Side-chain changes in an antibody Fv against a bacterial DUF488 protein

The target was a bacterial DUF488 domain-containing protein, possibly a single domain of a longer chain.

Target sequence: MARFRTKNLRRALTADYYTWKLTITTEMVNIGIKRIYDAPEERDGYRILVDRIWPRGVSKEDAELDEWAKEIAPSDKLRKWFDHDPDKFMEFDKRYRLELQEKEEKLNELREKAKENMLTLLYGAKDTEHNQAIVLKKILEN

Starting antibody Fv: VH: QVQLVQSGAEVKKPGASVKVSCKAFGYTDTSHKVHWVRQAPGQGLEWVGWIRPATGSTNYAQKFQGRVTMTRDTSISTAYMELSRLRSDDTAVYYCARRDQYDKGKYIWGQGTMVTVSS VL: DIQMTQSPSSVSASVGDRVTIACRASESIRSSLNWYQQRPGKAPQLLIYAASRLGSGVPSRFSGSGSGTDFTLTINSLQPEDFATYYCQQTDDFVRTFGGGTKLEIK

Predicted structure:
């Protein structure tokens, strides 16, 4: 008697489980983007710098970081090639995504942090629309 | 004016633990780190670690790794430092300190908590 | 951890004198250095941040200089209230470290 009820429930739960997992994976991360030169705020949540080289003109005291994640920042080669050129951003996006393919464990760790509270990607670049944080946000949200 | 008020003096035996509190009065910003610094009688300043109240993330001096735990309760604007397996050379005044939210040239210090470890 | 070496360990000077205290880091800390004053029985107080920037309310007779590994605190025209112990601290690493301190005694 219990097995027959359990059998039907297992089929329904299995379908719901897959739907539930897909929904959670795609919709539940809270990620912001902010220049490191802007003042720290409570709403920033977990503050993580994604530059490989420490930005000029801001001290570590002023930054109030939780983490400096050099290992997921663009390589020196990619950063120098990009050289803040907006015309290169589409190709930068593609190449940076390739660099991050070997960092999936770290990316998943960050996704977990972003599920419960804001995770704010900090960067030094002046261009607020063409930088690694824009690309990384898209990657973490998918 | 923001003030940091620490818990009172404590006397402990070797092997025990102590938990010191640091409560912020006035404006309470959780985005700035709270530092813990100690000073043994007649000795210099020694940095113990920091906690960032907004996230609870911590960083400790290597010498305290494994013996110190920093926590916070943001609902009462309080940071805590717990030191375990106490030794006589842990006898010190323990300070909490934080940078002012708006004035980079200002650090706010608690009054200090004397912890005495003796048999 | 980054080691910070302060010298001298103590100095005795008269009111009106100029006093210089040195601090050396075991590796470059750029300009991420603070100076603190601690009067007997009191908590430390910030004097200088970012190697050379004056703390809030700190008299202009205090100044800091240096970058990289070598730093100095200078007190011009020493006053009786400057009797205290002075500490440098590097802030370049998440793990902060203090220098050993310099006790300034007024003759």
């Amino acid at each position: 008697m219990a097995r027959f009820r359990t059998k039907n429930l297992r089929r329904a739960l299995t379908a719901d489980y897959y739907t539930w997992k897909l929904t959670i994976t795609t919709e539940m991360v809270n990620i912001g983007i902010k220049r490191i030169y802007d003042a720290p705020e409570e709403r920033d949540g977990y503050r993580i710098l994604v530059d490989r080289i420490w930005p000029r003109g801001v001290s570590k005291e002023d930054a109030e970081l939780d983490e400096w994640a050099k290992e997921i920042a663009p390589s020196d080669k990619l950063r120098k090639w990009f050289d803040h050129d907006p015309d290169k951003f589409m190709e930068f996006d593609k190449r940076y995504r390739l660099e991050l393919q070997e960092k999936e464990e770290k990316l998943n760790e960050l996704r977990e942090k972003a599920k419960e509270n804001m995770l704010t990607l900090l960067y030094g670049a002046k261009d607020t629309e063409h930088n690694q944080a824009i690309v990384l946000k898209k990657i973490l949200e998918n | 004016q923001v003030q940091l008020v620490q818990s009172g003096a404590e006397v402990k035996k070797p092997g025990a633990s102590v938990k010191v509190s640091c409560k912020a009065f006035g404006y309470t910003d959780t985005s700035h780190k709270v530092h813990w610094v100690r000073q043994a009688p007649g000795q210099g300043l020694e940095w113990v670690g920091w906690i960032r109240p907004a996230t609870g993330s911590t960083n400790y001096a290597q010498k305290f790794q494994g013996r110190v735990t920093m926590t916070r309760d943001t609902s009462i604007s309080t940071a805590y430092m717990e030191l375990s397996r106490l030794r006589s050379d842990d006898t010190a005044v323990y300070y909490c300190a934080r940078r002012d939210q708006y004035d980079k040239g200002k650090y706010i210090w608690g009054q200090g908590t004397m912890v005495t470890v003796s048999s | 951890d980054i080691q910070m070496t302060q010298s001298p360990s103590s100095v005795s000077a008269s009111v009106g004198d100029r006093v210089t205290i040195a601090c050396r880091a075991s590796e470059s800390i750029r300009s991420s250095l603070n100076w603190y004053q601690q009067r007997p029985g009191k908590a430390p107080q910030l004097l200088i941040y970012a190697a050379s920037r004056l703390g809030s309310g700190v008299p202009s007779r205090f100044s800091g200089s240096g970058s990289g590994t070598d730093f100095t605190l200078t007190i011009n025209s020493l006053q009786p209230e400057d009797f205290a112990t002075y500490y440098c601290q590097q802030t370049d690493d998440f793990v902060r470290t203090f220098g050993g301190g310099t006790k300034l005694e007024i003759k």

Residues are numbered sequentially along each chain shown, without an antibody numbering scheme. Nothing was measured in a lab: every structure and outcome here was a computed prediction.

The site was mostly loop and rich in acidic residues. Target P40, E41 and E42 faced CDR-H1, while target G45, Y46, R47 and D66 faced CDR-H2. The target stretch from K60 to E67 met both antibody chains, with the basic K60 beside the light chain and the acidic E61 and D62 beside CDR-H3. Each mutant was compared with the baseline, meaning the best design up to that point, which at first was the starting Fv.

1. Following light-chain D92->E, in CDR-L3, the complex was predicted to be about equally stable. The aspartate had formed a salt bridge with target K60 and a hydrogen bond to it through its own backbone. Glutamate preserved both and added some packing against the lysine, while heavy-chain T30 and S31 lost packing against target E42 and P40, respectively. Either length of acid seemed able to serve the lysine, and the baseline kept D92.

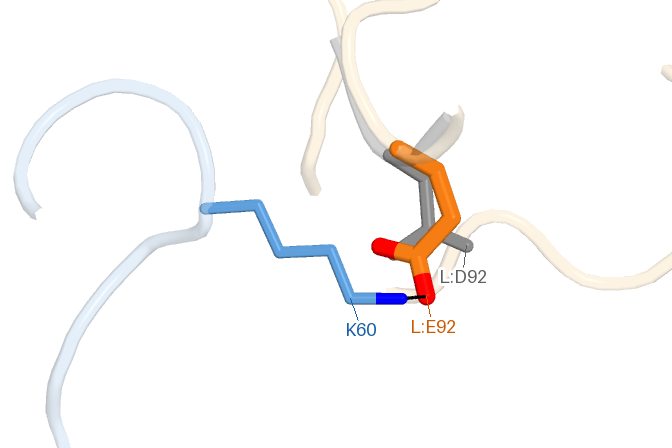
Light-chain D92->E beside target K60, with the old side chain in gray, the new one in orange and the target in blue. Only one of the repeated predictions is pictured each time, with dashes for its possible hydrogen bonds; the text goes by what most predictions agree on, which may be fewer bonds.

2. Judged against the baseline, the light-chain S32->E mutant had a firmer predicted hold on the target. Serine at this CDR-L1 position had made no consistent contact. The longer glutamate lay against target S59 and K60 and hydrogen-bonded to the backbone of K60. A carboxylate is a good acceptor for a backbone NH, so the gain plausibly came from reaching a partner that serine could not. This mutant became the baseline.

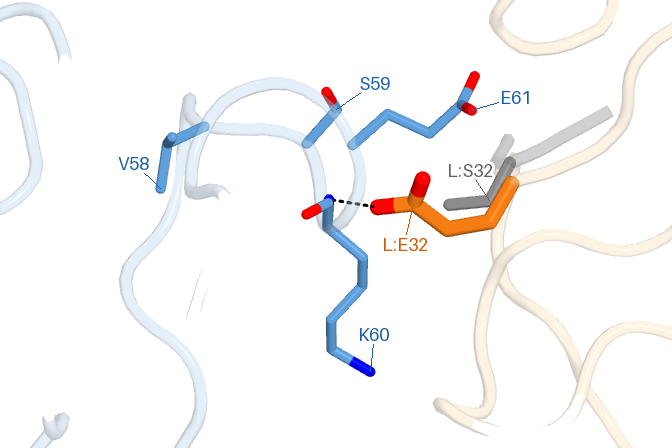
Light-chain S32->E with target V58, S59, K60 and E61.

3. With light-chain D92->I included, the binder was expected to underperform the baseline. Isoleucine touched target K60, but the salt bridge and backbone hydrogen bond were gone. Since glutamate had been tolerated here, the position probably needed a negative charge opposite the lysine, for which hydrocarbon contact was a poor substitute. The mutation was dropped.

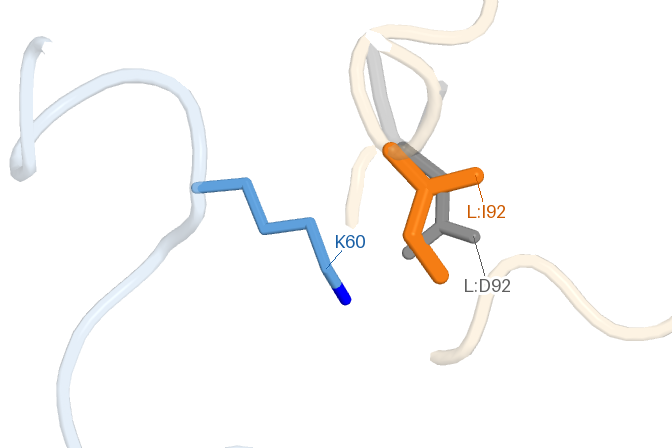
Light-chain D92->I next to target K60.

4. For light-chain R30->L, in CDR-L1, the computed call was no real difference. Arginine had rested against target W54, but had also held its positive charge near target K60. Leucine made no lasting contact with the target. The lost packing and the relief from repulsion may have offset each other, or both may have mattered little. R30 stayed.

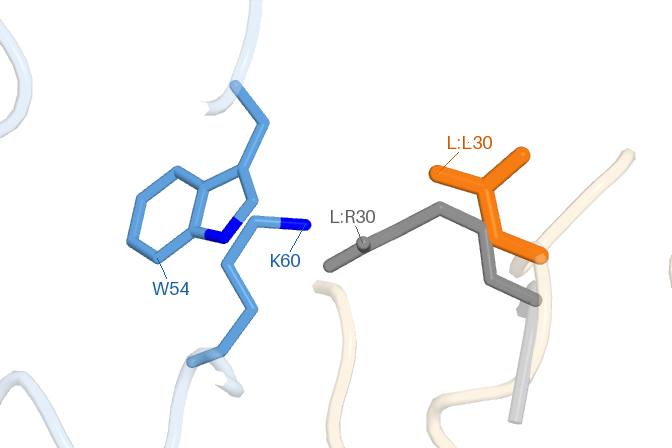
Light-chain R30->L with target W54 and K60.

5. After heavy-chain S31->T, in CDR-H1, the modelled complex was more stable. Serine had sat against target P40 and E41, whereas threonine sat against E41 and E42. Elsewhere, heavy-chain R52 gave up its hydrogen bond to the backbone of target E64. Threonine adds a methyl branch close to the main chain, which may have fitted this target loop better or steadied the CDR. The mutation joined light-chain E32 in the baseline.

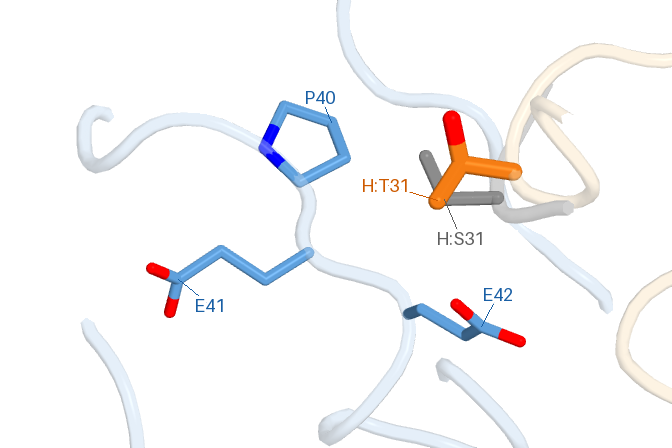
Heavy-chain S31->T alongside target P40, E41 and E42.

6. Relative to the baseline, the light-chain R96->P mutant had a looser predicted grip. This CDR-L3 arginine had only grazed target E61, and proline made no sustained contact. The clearer losses were in CDR-L1: light-chain R30 left target W54, and light-chain E32 lost its packing and hydrogen bond at target K60. Proline restricts the backbone and lacks an amide hydrogen, so it may have reshaped its own loop and disturbed the neighbouring one. The baseline was unchanged.

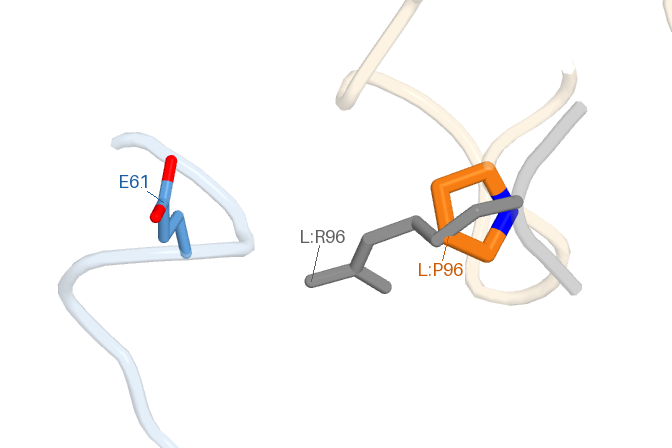
Light-chain R96->P near target E61.

7. As long as it carried heavy-chain R99->Y, in CDR-H3, the binder was predicted to fall short of the baseline. Arginine had pressed against target E61 and formed a salt bridge with target D62, whereas tyrosine offered only a hydrogen bond to D62. Heavy-chain K104 also lost its packing there, and heavy-chain T31 traded its packing for a hydrogen bond to the backbone of target E42. Removing a positive charge from beside these acids was the likeliest cause, and R99 was retained.

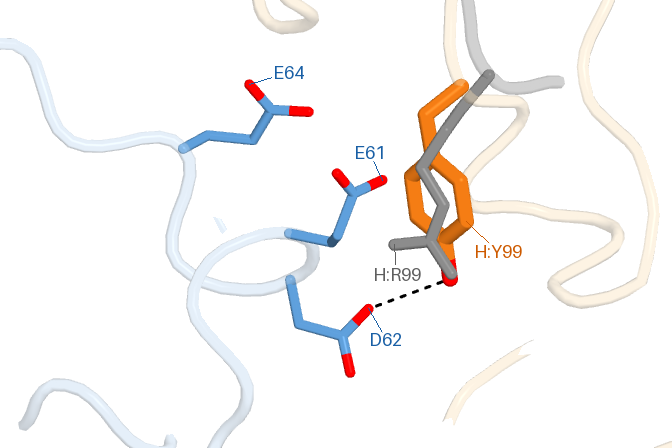
Heavy-chain R99->Y with target E61, D62 and E64.

8. For light-chain T91->R, in CDR-L3, the computed call was worse. Both side chains lay against target E61, and arginine formed no salt bridge despite its complementary charge. Meanwhile, heavy-chain R99 lost its packing against E61, heavy-chain T31 shifted from target E41 and E42 to E64, and heavy-chain H32 gained a hydrogen bond to target E64. The bulky arginine may have crowded an acid that was already well surrounded. T91 remained.

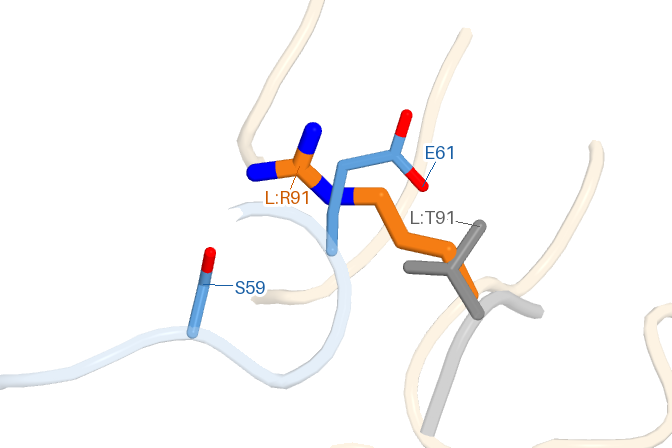
Light-chain T91->R beside target S59 and E61.

9. Following heavy-chain Y107->D, in CDR-H3, the complex was predicted to be less stable. Tyrosine had both hydrogen-bonded to target E61 and packed against it, while aspartate kept no dependable contact. It was probably too short to do either job, and its negative charge would be poorly matched to the glutamate. The baseline kept its tyrosine.

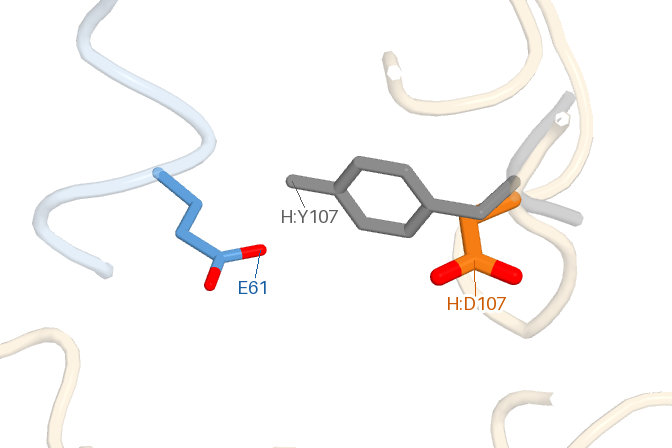
Heavy-chain Y107->D with target E61.

10. Judged against the baseline, the predicted hold of the heavy-chain T30->S mutant was neither firmer nor looser. Threonine at this CDR-H1 position had hydrogen-bonded to target E42. Serine did the same and also bonded to E42 through its own backbone, with no evident benefit. The shared hydroxyl appeared sufficient and the methyl dispensable. The mutation was not carried forward.

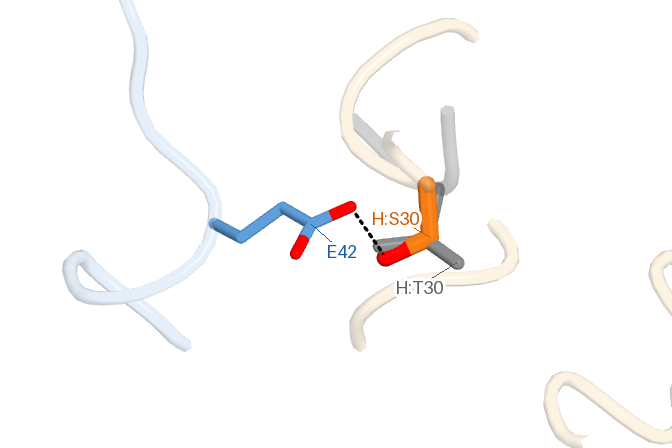
Heavy-chain T30->S next to target E42.

11. With heavy-chain S57->H in CDR-H2, the binder was expected to track the baseline closely. Serine had touched target D66 and hydrogen-bonded to it. Histidine stayed against D66, bonded to its backbone instead, and also reached target Y46. There seemed to be room for a larger polar residue, although the extra contact brought no clear advantage. S57 was kept.

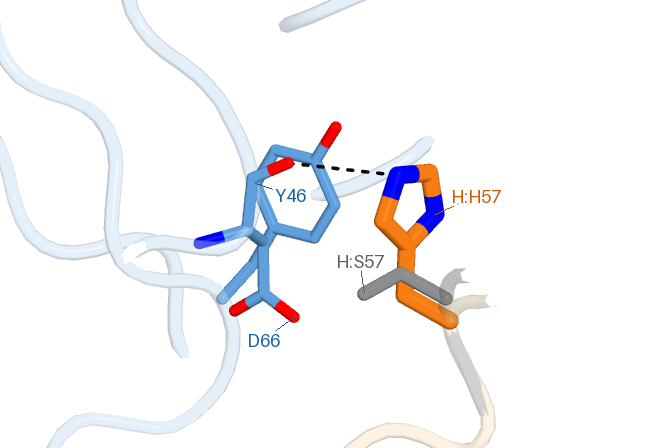
Heavy-chain S57->H with target Y46 and D66.

12. For heavy-chain T55->V, also in CDR-H2, the computed call was better. Threonine had nestled against target G45, Y46 and D66, with a hydrogen bond to D66. Valine, similar in shape but with a methyl replacing the hydroxyl, kept G45 and Y46, let go of D66 and reached target N117. A nonpolar group may have suited this surface because it is cheaper to strip of water, and the lost bond may have been expendable because heavy-chain R52 and S57 still engaged D66. This mutant became the baseline.

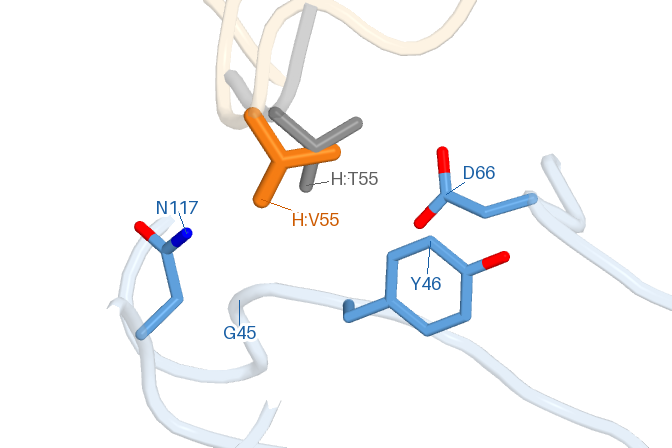
Heavy-chain T55->V among target G45, Y46, D66 and N117.

13. After light-chain E32->L, the modelled complex was far less stable. Leucine still touched target S59, but lost the packing against target K60 and the hydrogen bond to its backbone. Taken with the serine result, this suggested that the position needed both reach and a hydrogen-bond acceptor. Losing a negative charge near light-chain R30 and target K60, both positive, may have added to the cost. E32 stayed.

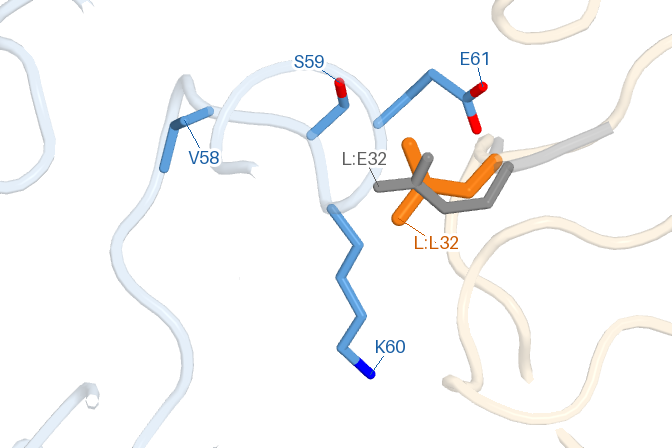
Light-chain E32->L with target V58, S59, K60 and E61.

14. Compared with the baseline, the heavy-chain T31->V mutant had much the same predicted hold. Valine preserved threonine's contacts with target E41 and E42 and also touched target P40 and E64. Because threonine had beaten serine and valine roughly matched threonine, the branched shape probably mattered more than the hydroxyl. The baseline retained T31.

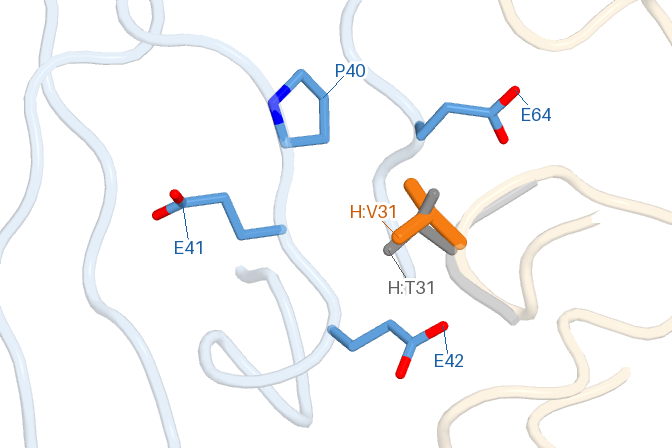
Heavy-chain T31->V alongside target P40, E41, E42 and E64.

The best design overall was mutant 12, which combined light-chain S32->E with heavy-chain S31->T and T55->V. It ranked far above the starting Fv in the predictions, and its interface was modelled with confidence.

Final Fv: VH: QVQLVQSGAEVKKPGASVKVSCKAFGYTDTTHKVHWVRQAPGQGLEWVGWIRPAVGSTNYAQKFQGRVTMTRDTSISTAYMELSRLRSDDTAVYYCARRDQYDKGKYIWGQGTMVTVSS VL: DIQMTQSPSSVSASVGDRVTIACRASESIRSELNWYQQRPGKAPQLLIYAASRLGSGVPSRFSGSGSGTDFTLTINSLQPEDFATYYCQQTDDFVRTFGGGTKLEIK

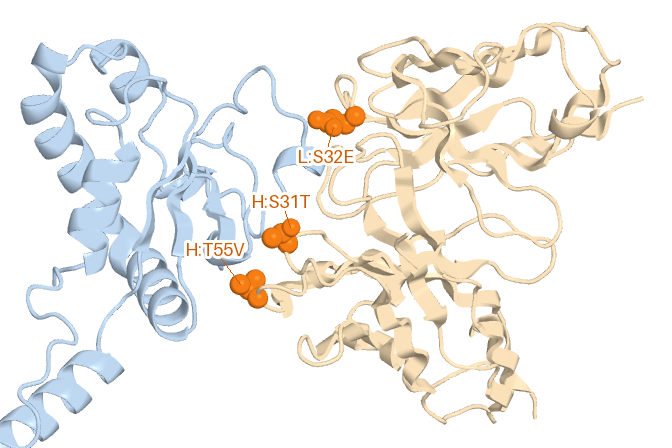
The whole final complex, with the target in pale blue, the binder in pale orange and the side chains that differ from the start as orange spheres.

The predictions favored a binder that matched this target's charges locally. Around target K60 they favored acids: a glutamate at light-chain 32 to reach the target backbone, and aspartate or glutamate at light-chain 92 for the salt bridge. Around target E61 and D62 they favored arginine at heavy-chain 99, tyrosine at heavy-chain 107 and the compact threonine at light-chain 91. Small branched side chains suited the target loops near E41 and G45, with threonine or valine at heavy-chain 31 and valine at heavy-chain 55. Heavy-chain H32, K33, R52 and K104 and light-chain N34 and F94 also lined the interface but were never varied, while heavy-chain 30 and 57 and light-chain 30 each tolerated the substitution tried.

The predictions argued against hydrophobic replacements for the acids facing target K60, above all at light-chain 32. They also disfavored trading away the charge at heavy-chain 99, a short acid at heavy-chain 107, a bulky arginine at light-chain 91 and proline at light-chain 96.